# Study Questions: A Nanobody Against a Gamma-Glutamyl Cyclotransferase

The target is gamma-L-glutamyl-butirosin B gamma-glutamyl cyclotransferase, possibly just one domain of it.

Target sequence: MTPVRLPFFVYGTLRPGEVNHDLFLRGRVRCEEPGRLPGALLYDGPGYPYVVEEPHGGPVRGELVTADPGEYDELLTALDELEEYRPRDPRNLYERVAREVVRVADGTAVRAWVYVAAPSVAARLRSRGTLIGSGDWLTRRPAAPPPPPAPRTP

Starting nanobody, the binder: QVQLVESGGGLVQAGGSLRLSCAASGFDLFGYRMGWYRQAPGKEREFVAAISWYSGRTYYADSVKGRFTISRDNAKNTVYLQMNSLKPEDTAVYYCAVLPRHVLLTTGEYAYWGQGTQVTVSS

Backbone model:
């Protein structure tokens, strides 16, 4: 069986102009184009976002990123490392899943890799997270430096 | 009130060992990293080691790999830096830090800093 090779849907620090874009994507991609992820909510982490899947939510705005053919495996490995994702690890903060993303240019559905909040993280975000109501990381109000972690409640 | 308290610094001979501790009181560390940076006189602060609190993944500067080990005790909200085979060039003020994910470790941008503890390695 040939492994599935998909574009990546990026919605946060990997988007153009963001801190990780050039570090991870420069020289490795042949296409970046606007996409919309339906059925999702965008939460501030803070300083980096999470997608939480929600059937009536969205869309979350981002880009569909297609790796150069020779760069795919290295890009996948690098993005899994950035997100600290490992298959079937209960301590993941993100899970890498394949989802349909709507290409803005023509409205077609494109299957793409998406890093979504892991179940335990999604539960925390639903209960006390900060929603980015626009669904768009780039149009959020520019933040002061991320705050330190909140004090724990006894 | 949040606080970082470093301990374990001191004077040691080259080839010796020290263990630094940093207790993070009042923090919810979910989704953050804790780590160590150091600054020698006349030099810029540099990254030493970090651990992602939830996942437990560790990161090291090349200059300390194989000699230093970072670890954590979740119950005590404490990070440790075991420093073995110490060299005079390891002499610095060592700072504990809490920092968000998805930022460059080398810069320490957006870190919450401790007060620092002096490590001096004599030849």
């Amino acid at each position: 069986m040939t492994p599935v090779r998909l574009p990546f849907f990026v919605y946060g620090t990997l988007r153009p102009g963001e801190v990780n874009h050039d570090l991870f994507l420069r020289g490795r991609v042949r296409c970046e184009e606007p996409g919309r992820l339906p059925g999702a909510l965008l939460y501030d982490g803070p300083g980096y976002p999470y997608v939480v899947e929600e059937p009536h939510g969205g869309p979350v705005r981002g880009e569909l990123v297609t790796a150069d053919p020779g760069e795919y495996d290295e890009l996948l490995t690098a993005l899994d490392e950035l997100e600290e994702y490992r298959p079937r690890d209960p301590r993941n903060l993100y899970e890498r899943v394949a989802r349909e993303v709507v290409r803005v240019a023509d409205g077609t559905a494109v299957r793409a890799w998406v890093y979504v909040a892991a179940p335990s993280v999604a539960a925390r975000l639903r209960s006390r997270g900060t929603l980015i109501g626009s669904g768009d990381w780039l149009t959020r109000r520019p933040a002061a430096p991320p705050p330190p972690p909140a004090p724990r409640t006894p | 009130q949040v606080q970082l308290v470093e301990s374990g610094g001191g004077l040691v001979q080259a080839g010796g060992s020290l263990r630094l501790s940093c207790a993070a009181s009042g923090f919810d560390l979910f989704g953050y990293r804790m780590g160590w940076y150091r600054q020698a006189p006349g030099k810029e602060r540099e990254f030493v080691a970090a651990i992602s609190w939830y996942s437990g993944r560790t990161y090291y500067a090349d200059s300390v790999k194989g000699r230093f080990t970072i670890s954590r005790d979740n119950a005590k909200n404490t990070v440790y830096l075991q420093m073995n085979s110490l060299k005079p060039e390891d002499t610095a003020v060592y700072y504990c830090a809490v920092l968000p994910r998805h930022v460059l470790l080398t810069t320490g941008e957006y870190a919450y800093w401790g007060q620092g503890t002096q490590v001096t390695v004599s030849s």

Every structure and every verdict on binding below is computed by a model, not measured in a laboratory.

## L29I/G31F/S55L

I wonder if you could help me understand the effect of L29I/G31F/S55L on how well the binder recognises the target.

Recognition is predicted to suffer badly, so the starting design remains the best so far. In that design, L29 in CDR1 has no steady contact with the target, while the backbone of its neighbour G31 hydrogen-bonds to target Y48. S55 in CDR2 hydrogen-bonds to target E84 through its side chain and to R91 through its backbone. The mutant gets no reliable modelled placement, so its new contacts can't be read. One plausible reason is that F31 and L55 are both much bulkier than what they replace, but the three mutations can't be separated here.

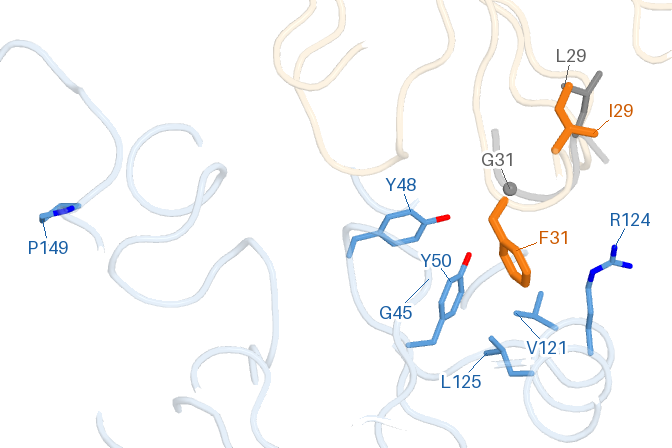
Close-up of G31F and L29I near target residues Y48, Y50, V121 and P149, with the old side chains gray, the new ones orange and the target's residues blue. Throughout, dashed lines are the polar contacts of just the one model drawn; the text goes by what most predictions agree on, which may be fewer bonds.

## D28Q/Y54K/S55Y

What is the expected binding outcome of D28Q/Y54K/S55Y?

Probably much diminished binding; the starting design is kept. Before the change, D28 in CDR1 forms a salt bridge with target R124. In CDR2, Y54 packs against target R91 and L93 and hydrogen-bonds to S120, and S55 holds E84 and R91. The model finds no dependable pose for the mutant. Glutamine has no charge to pair with R124, and K54 would put a positive charge where Y54 lay against R91, so lost charge matching may contribute. Which mutation matters most stays open.

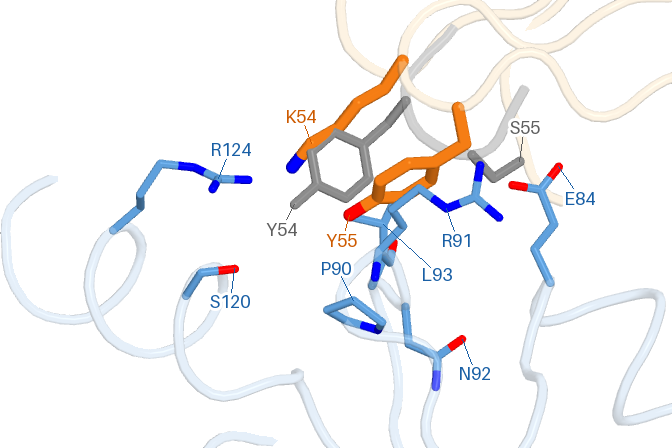
Close-up of S55Y and Y54K with target residues E84, R91, L93, S120 and R124.

## L29F

Explain how L29F changes binding to the target.

It is predicted to erode binding severely, and the starting design still stands as the best so far. This mutation is alone, so the result belongs to it. Yet L29, in CDR1, makes no steady contact with the target beforehand, and the mutant has no trustworthy pose to compare. The contacts therefore don't explain the loss. Perhaps the larger aromatic ring disturbs the shape of CDR1 itself.

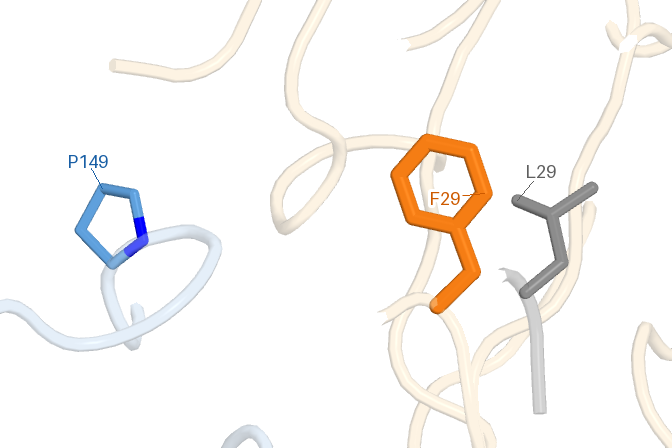
Close-up of L29F beside target residue P149.

## F30Y/S55Y/R57T

Would ordering F30Y/S55Y/R57T give me a better binder than the best design so far?

No, a far worse binder is predicted, and the starting design is retained. F30 in CDR1 packs on target L93, V121 and R124. In CDR2, S55 bonds to E84 and R91, while the side chain of R57 hydrogen-bonds to the backbone of E84 and packs on E84 and R86, with its positive charge close to that of R86. None of these contacts can be followed into the mutant, whose placement is unreliable. The bulk of Y55 in place of a small serine is one possible cause among three.

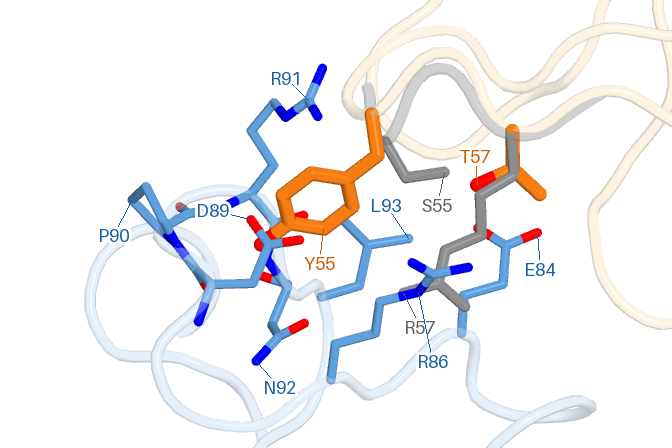
Close-up of S55Y and R57T, laid onto the earlier design's pose, with target residues E84, R86, R91 and L93.

## R57Y

I wonder if you could help me understand the effect of R57Y on how well the binder recognises the target.

Recognition is predicted to improve, and this mutant becomes the best design so far. At this CDR2 position, the arginine's hydrogen bond to the backbone of target E84 disappears, but so does the crowding of two positive charges at R86. Y57 packs on target E81, E84 and R86, and the binder's Y59 now packs on E84 too. A likely reason is that a neutral aromatic ring can cover this charged surface without repelling R86.

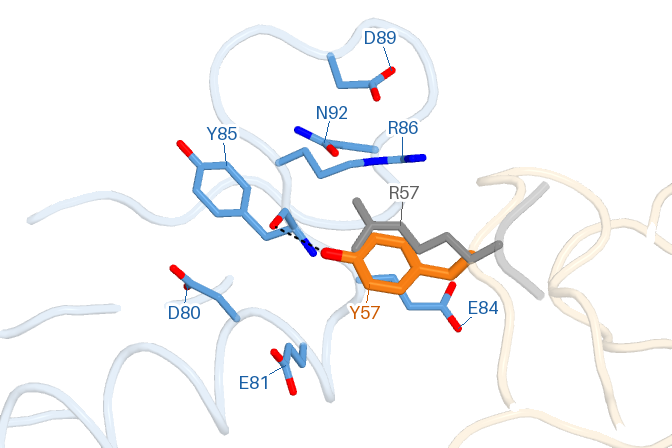
Close-up of R57Y with target residues E81, E84 and R86.

## Y57L

What is the expected binding outcome of Y57L?

Probably diminished binding, so Y57 stays. In this CDR2 mutant, L57 still packs on target E84 and R86 but no longer reaches E81, and the binder's Y59 loses its packing on E84. Leucine is neutral, like tyrosine, so removing the arginine's charge is apparently not the whole story; the smaller side chain, without an aromatic ring, probably covers less of the surface.

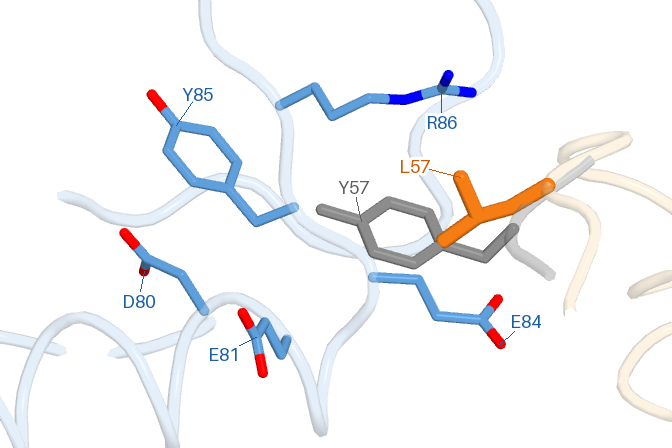
Close-up of Y57L with target residues E81, E84 and R86.

## G31T/R33D/Y110F

Explain how G31T/R33D/Y110F changes binding to the target.

It is predicted to erode binding heavily, and the R57Y design remains the best so far. In CDR1, T31 keeps the backbone hydrogen bond to target Y48 and adds a side-chain one to the backbone of G45, plus packing on Y50. R33, which lies near target E84, becomes D33, placing two negative charges close together. In CDR3, F110 keeps P146 but loses P145. The whole pose shifts, and the binder's F27, F30 and V98 lose packing on P149 or L93. Repulsion at E84 is a reasonable suspect, though the mutations aren't tested apart.

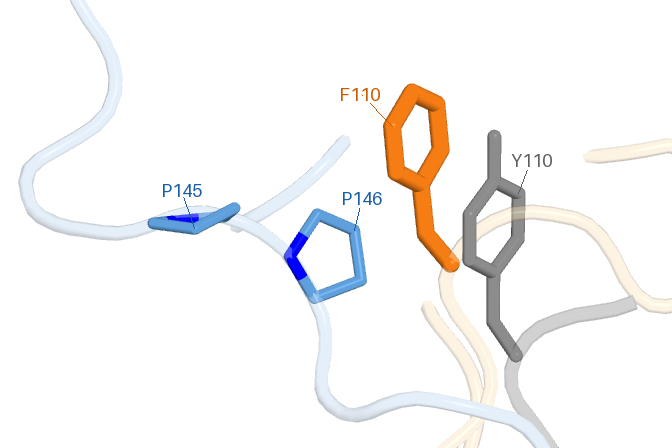
Close-up of Y110F with target residues P145 and P146.

## S55Y

Would ordering S55Y give me a better binder than the best design so far?

No, a much worse binder is predicted, and S55 is kept. In the current best, this CDR2 serine hydrogen-bonds to target E84 with its side chain and to R86 with its backbone. With tyrosine there, the model offers no convincing pose. Because nothing else changes, the loss belongs to S55Y. Tyrosine also has a hydroxyl group, so its much greater size is the likelier problem.

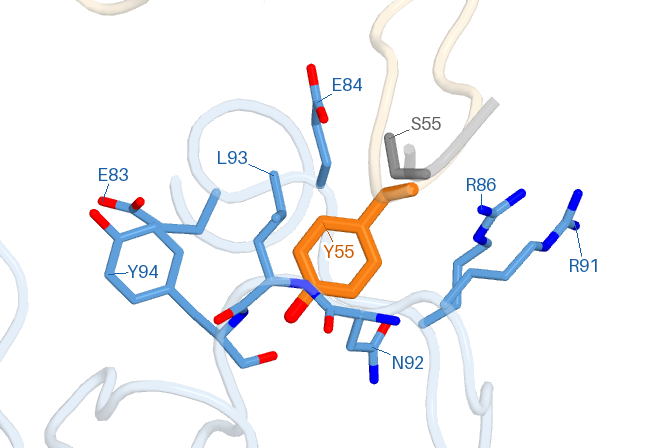
Close-up of S55Y, laid onto the earlier design's pose, with target residues E84, R86, R91 and L93.

## R101L/Y112S

I wonder if you could help me understand the effect of R101L/Y112S on how well the binder recognises the target.

Recognition is predicted to improve, and both mutations are carried forward. R101 in CDR3 has a salt bridge with target E84, side-chain hydrogen bonds to the backbone of L82 and E83, and packing on Y48 and L93. L101 keeps only the packing. Position 112, also in CDR3, just grazes P148 before and after. Elsewhere, the binder's V2 gains P149 and F27 gains A150 and P151, while H102 loses T13. Giving up a salt bridge is not an obvious gain; perhaps leucine suits the nonpolar part of this site better than a charged side chain does. The share due to each mutation is unknown.

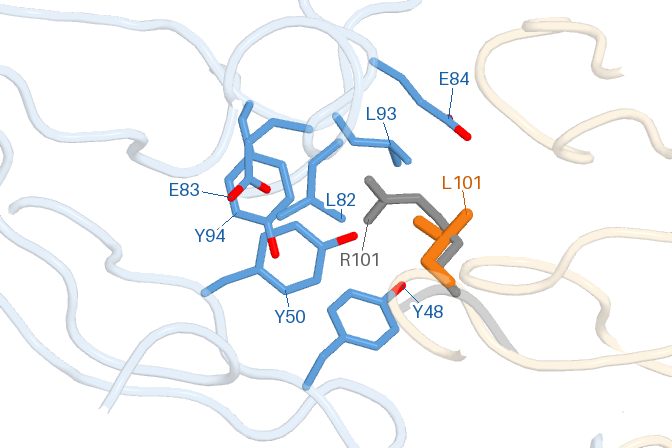
Close-up of R101L with target residues Y48, L82, E83, E84 and L93.

## S52K/G56Q/Y57W

What is the expected binding outcome of S52K/G56Q/Y57W?

Probably far weaker binding, so the best design so far is unchanged. All three positions are in CDR2: S52 hydrogen-bonds to target E84, G56 only brushes R86, and Y57 packs on E84 and R86. The mutant has no dependable pose. Each new side chain is larger than the old one, so crowding is a fair guess, but the culprit can't be singled out.

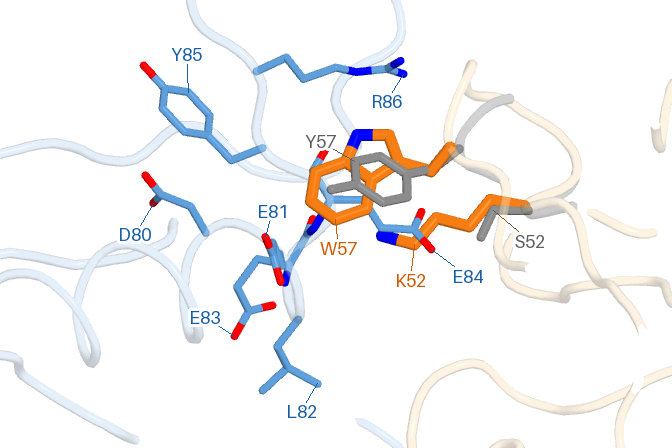
Close-up of Y57W and S52K, laid onto the earlier design's pose, with target residues E81, E84 and R86.

## L101M/H102M

Explain how L101M/H102M changes binding to the target.

It is predicted to erode binding, and L101 and H102 both stay. In CDR3, M101 keeps its packing on target Y48 and L93 and adds E84. M102 keeps the backbone hydrogen bond to N20 and the packing on Y48 and L82, but it loses the side-chain hydrogen bond to E83 and the packing on Y94. Methionine can't replace histidine's polar contact with E83, which may account for the drop, although the two mutations come together.

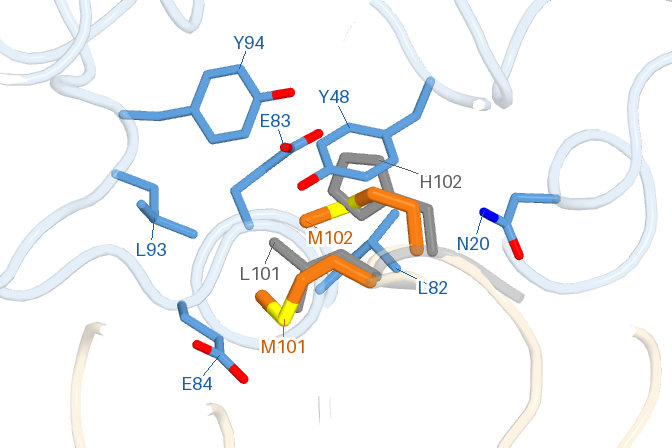
Close-up of H102M and L101M with target residues N20, Y48, E83, E84 and Y94.

## Y54F/S55Q

Would ordering Y54F/S55Q give me a better binder than the best design so far?

No, a far worse binder is predicted, and the R101L/Y112S design holds its place. In CDR2, F54 keeps its packing on target R91 and L93 but loses the hydrogen bond to S120. Q55 bonds to the backbone of E84, packs on E84, R91 and L93, and shifts its own backbone hydrogen bond from R86 to R91. The binder's Y57 even gains D89 and R91. These contacts don't explain so large a loss; the extra length of glutamine over serine may strain the fit.

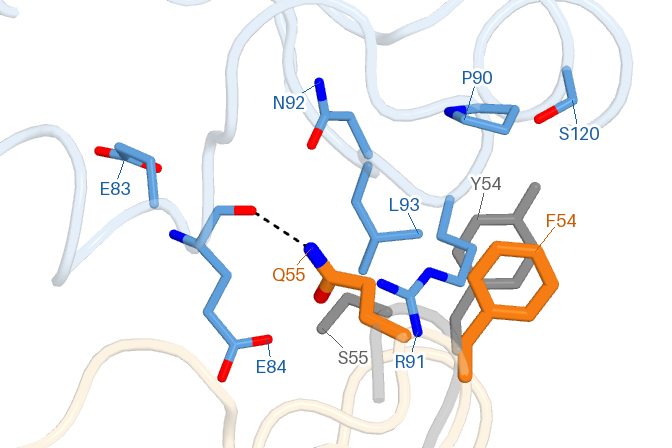
Close-up of S55Q and Y54F with target residues E84, R91, L93 and S120.

## F27Y/Y54I/T106P

I wonder if you could help me understand the effect of F27Y/Y54I/T106P on how well the binder recognises the target.

Recognition is predicted to improve, and this mutant becomes the best design so far. Y27 in CDR1 keeps the packing on target P149, A150 and P151 and the backbone hydrogen bond to R152. I54 in CDR2 retains L93 but gives up R91 and the hydrogen bond to S120. P106 in CDR3 has no steady contact, as T106 had none, and H102 loses L82. The contacts don't account for the gain. Proline restricts the backbone, so a stiffer CDR3 is one possibility.

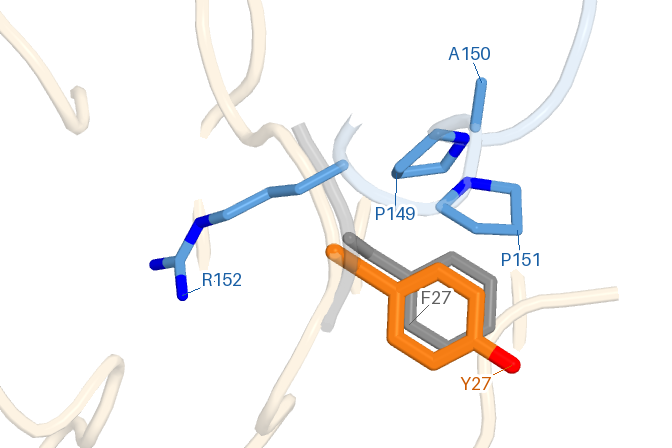
Close-up of F27Y with target residues P149, A150, P151 and R152.

## G56R

What is the expected binding outcome of G56R?

Probably much diminished binding, so G56 remains. This CDR2 glycine lightly touches target R86 and R91. Arginine brings a large, positively charged side chain towards two residues of the same charge, and the model finds no reliable pose. Repulsion, bulk or both could be responsible; the mutation itself is certainly the only change.

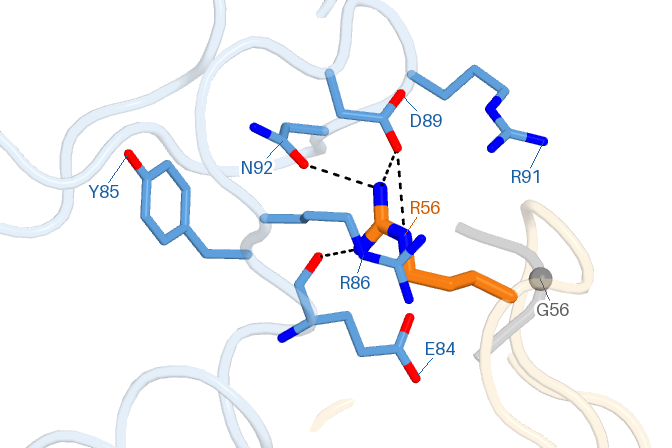
Close-up of G56R with target residues E84, R86 and R91.

## G31L/Y110E

Explain how G31L/Y110E changes binding to the target.

It is predicted to erode binding greatly, and the F27Y/Y54I/T106P design is kept. In CDR1, L31 packs on target Y50 and V121 but loses the backbone hydrogen bond to Y48. In CDR3, E110 holds P145 and loses P146. The binder's D28 gains a salt bridge with R128, while V2, Y27 and L29 lose packing on P149 or P151. A charged glutamate is probably a poorer partner for prolines than tyrosine, but G31L may matter as much.

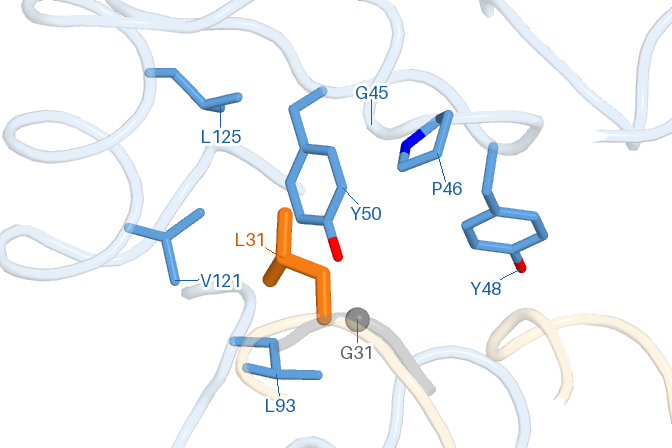
Close-up of G31L with target residues G45, Y48, Y50 and V121.

## The best design overall

The F27Y/Y54I/T106P mutant finishes as the best. It also carries R57Y and R101L/Y112S, and it is predicted to bind far better than the starting design.

Final nanobody: QVQLVESGGGLVQAGGSLRLSCAASGYDLFGYRMGWYRQAPGKEREFVAAISWISGYTYYADSVKGRFTISRDNAKNTVYLQMNSLKPEDTAVYYCAVLPLHVLLPTGEYASWGQGTQVTVSS

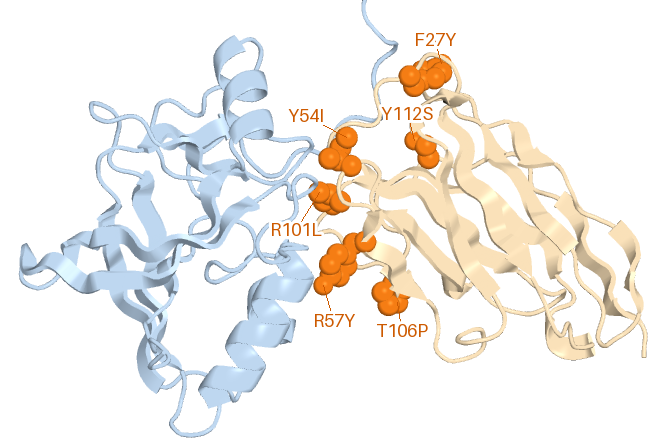
The whole final complex, with the target pale blue, the binder pale orange and the side chains that differ from the start shown as orange spheres.

## What does this target want from a binder?

The predictions favor a CDR2 that meets E84 with small polar side chains. S52 and S55 both hydrogen-bond to it, as does Y59, and R33 from CDR1 adds a salt bridge. Position 55 should stay serine: every replacement there comes with a large predicted loss, and S55Y does so alone. Position 56 should stay glycine, since G56R fails alone beside R86 and R91. Position 57 favors tyrosine over both arginine and leucine.

In CDR3, leucine at 101 is favored over arginine, with the doubt that Y112S came along, and H102 is worth keeping for its contacts with E83, Y48 and Y94. At position 54, isoleucine is tolerated in a successful combination, so the hydrogen bond to S120 seems dispensable.

CDR1 calls for D28 opposite R124, F30 against L93 and V121, and an unchanged L29, as L29F is costly alone. Larger side chains at G31 appear only in failed combinations, so caution there is sensible but unproven.

The proline-rich stretch from P145 to P151 calls for aromatic and nonpolar partners, such as Y27, Y32, V98 and Y110. Above all, avoid bulk at the tight CDR2 positions, extra positive charge near R86 and R91, and, more tentatively, negative charge near E84.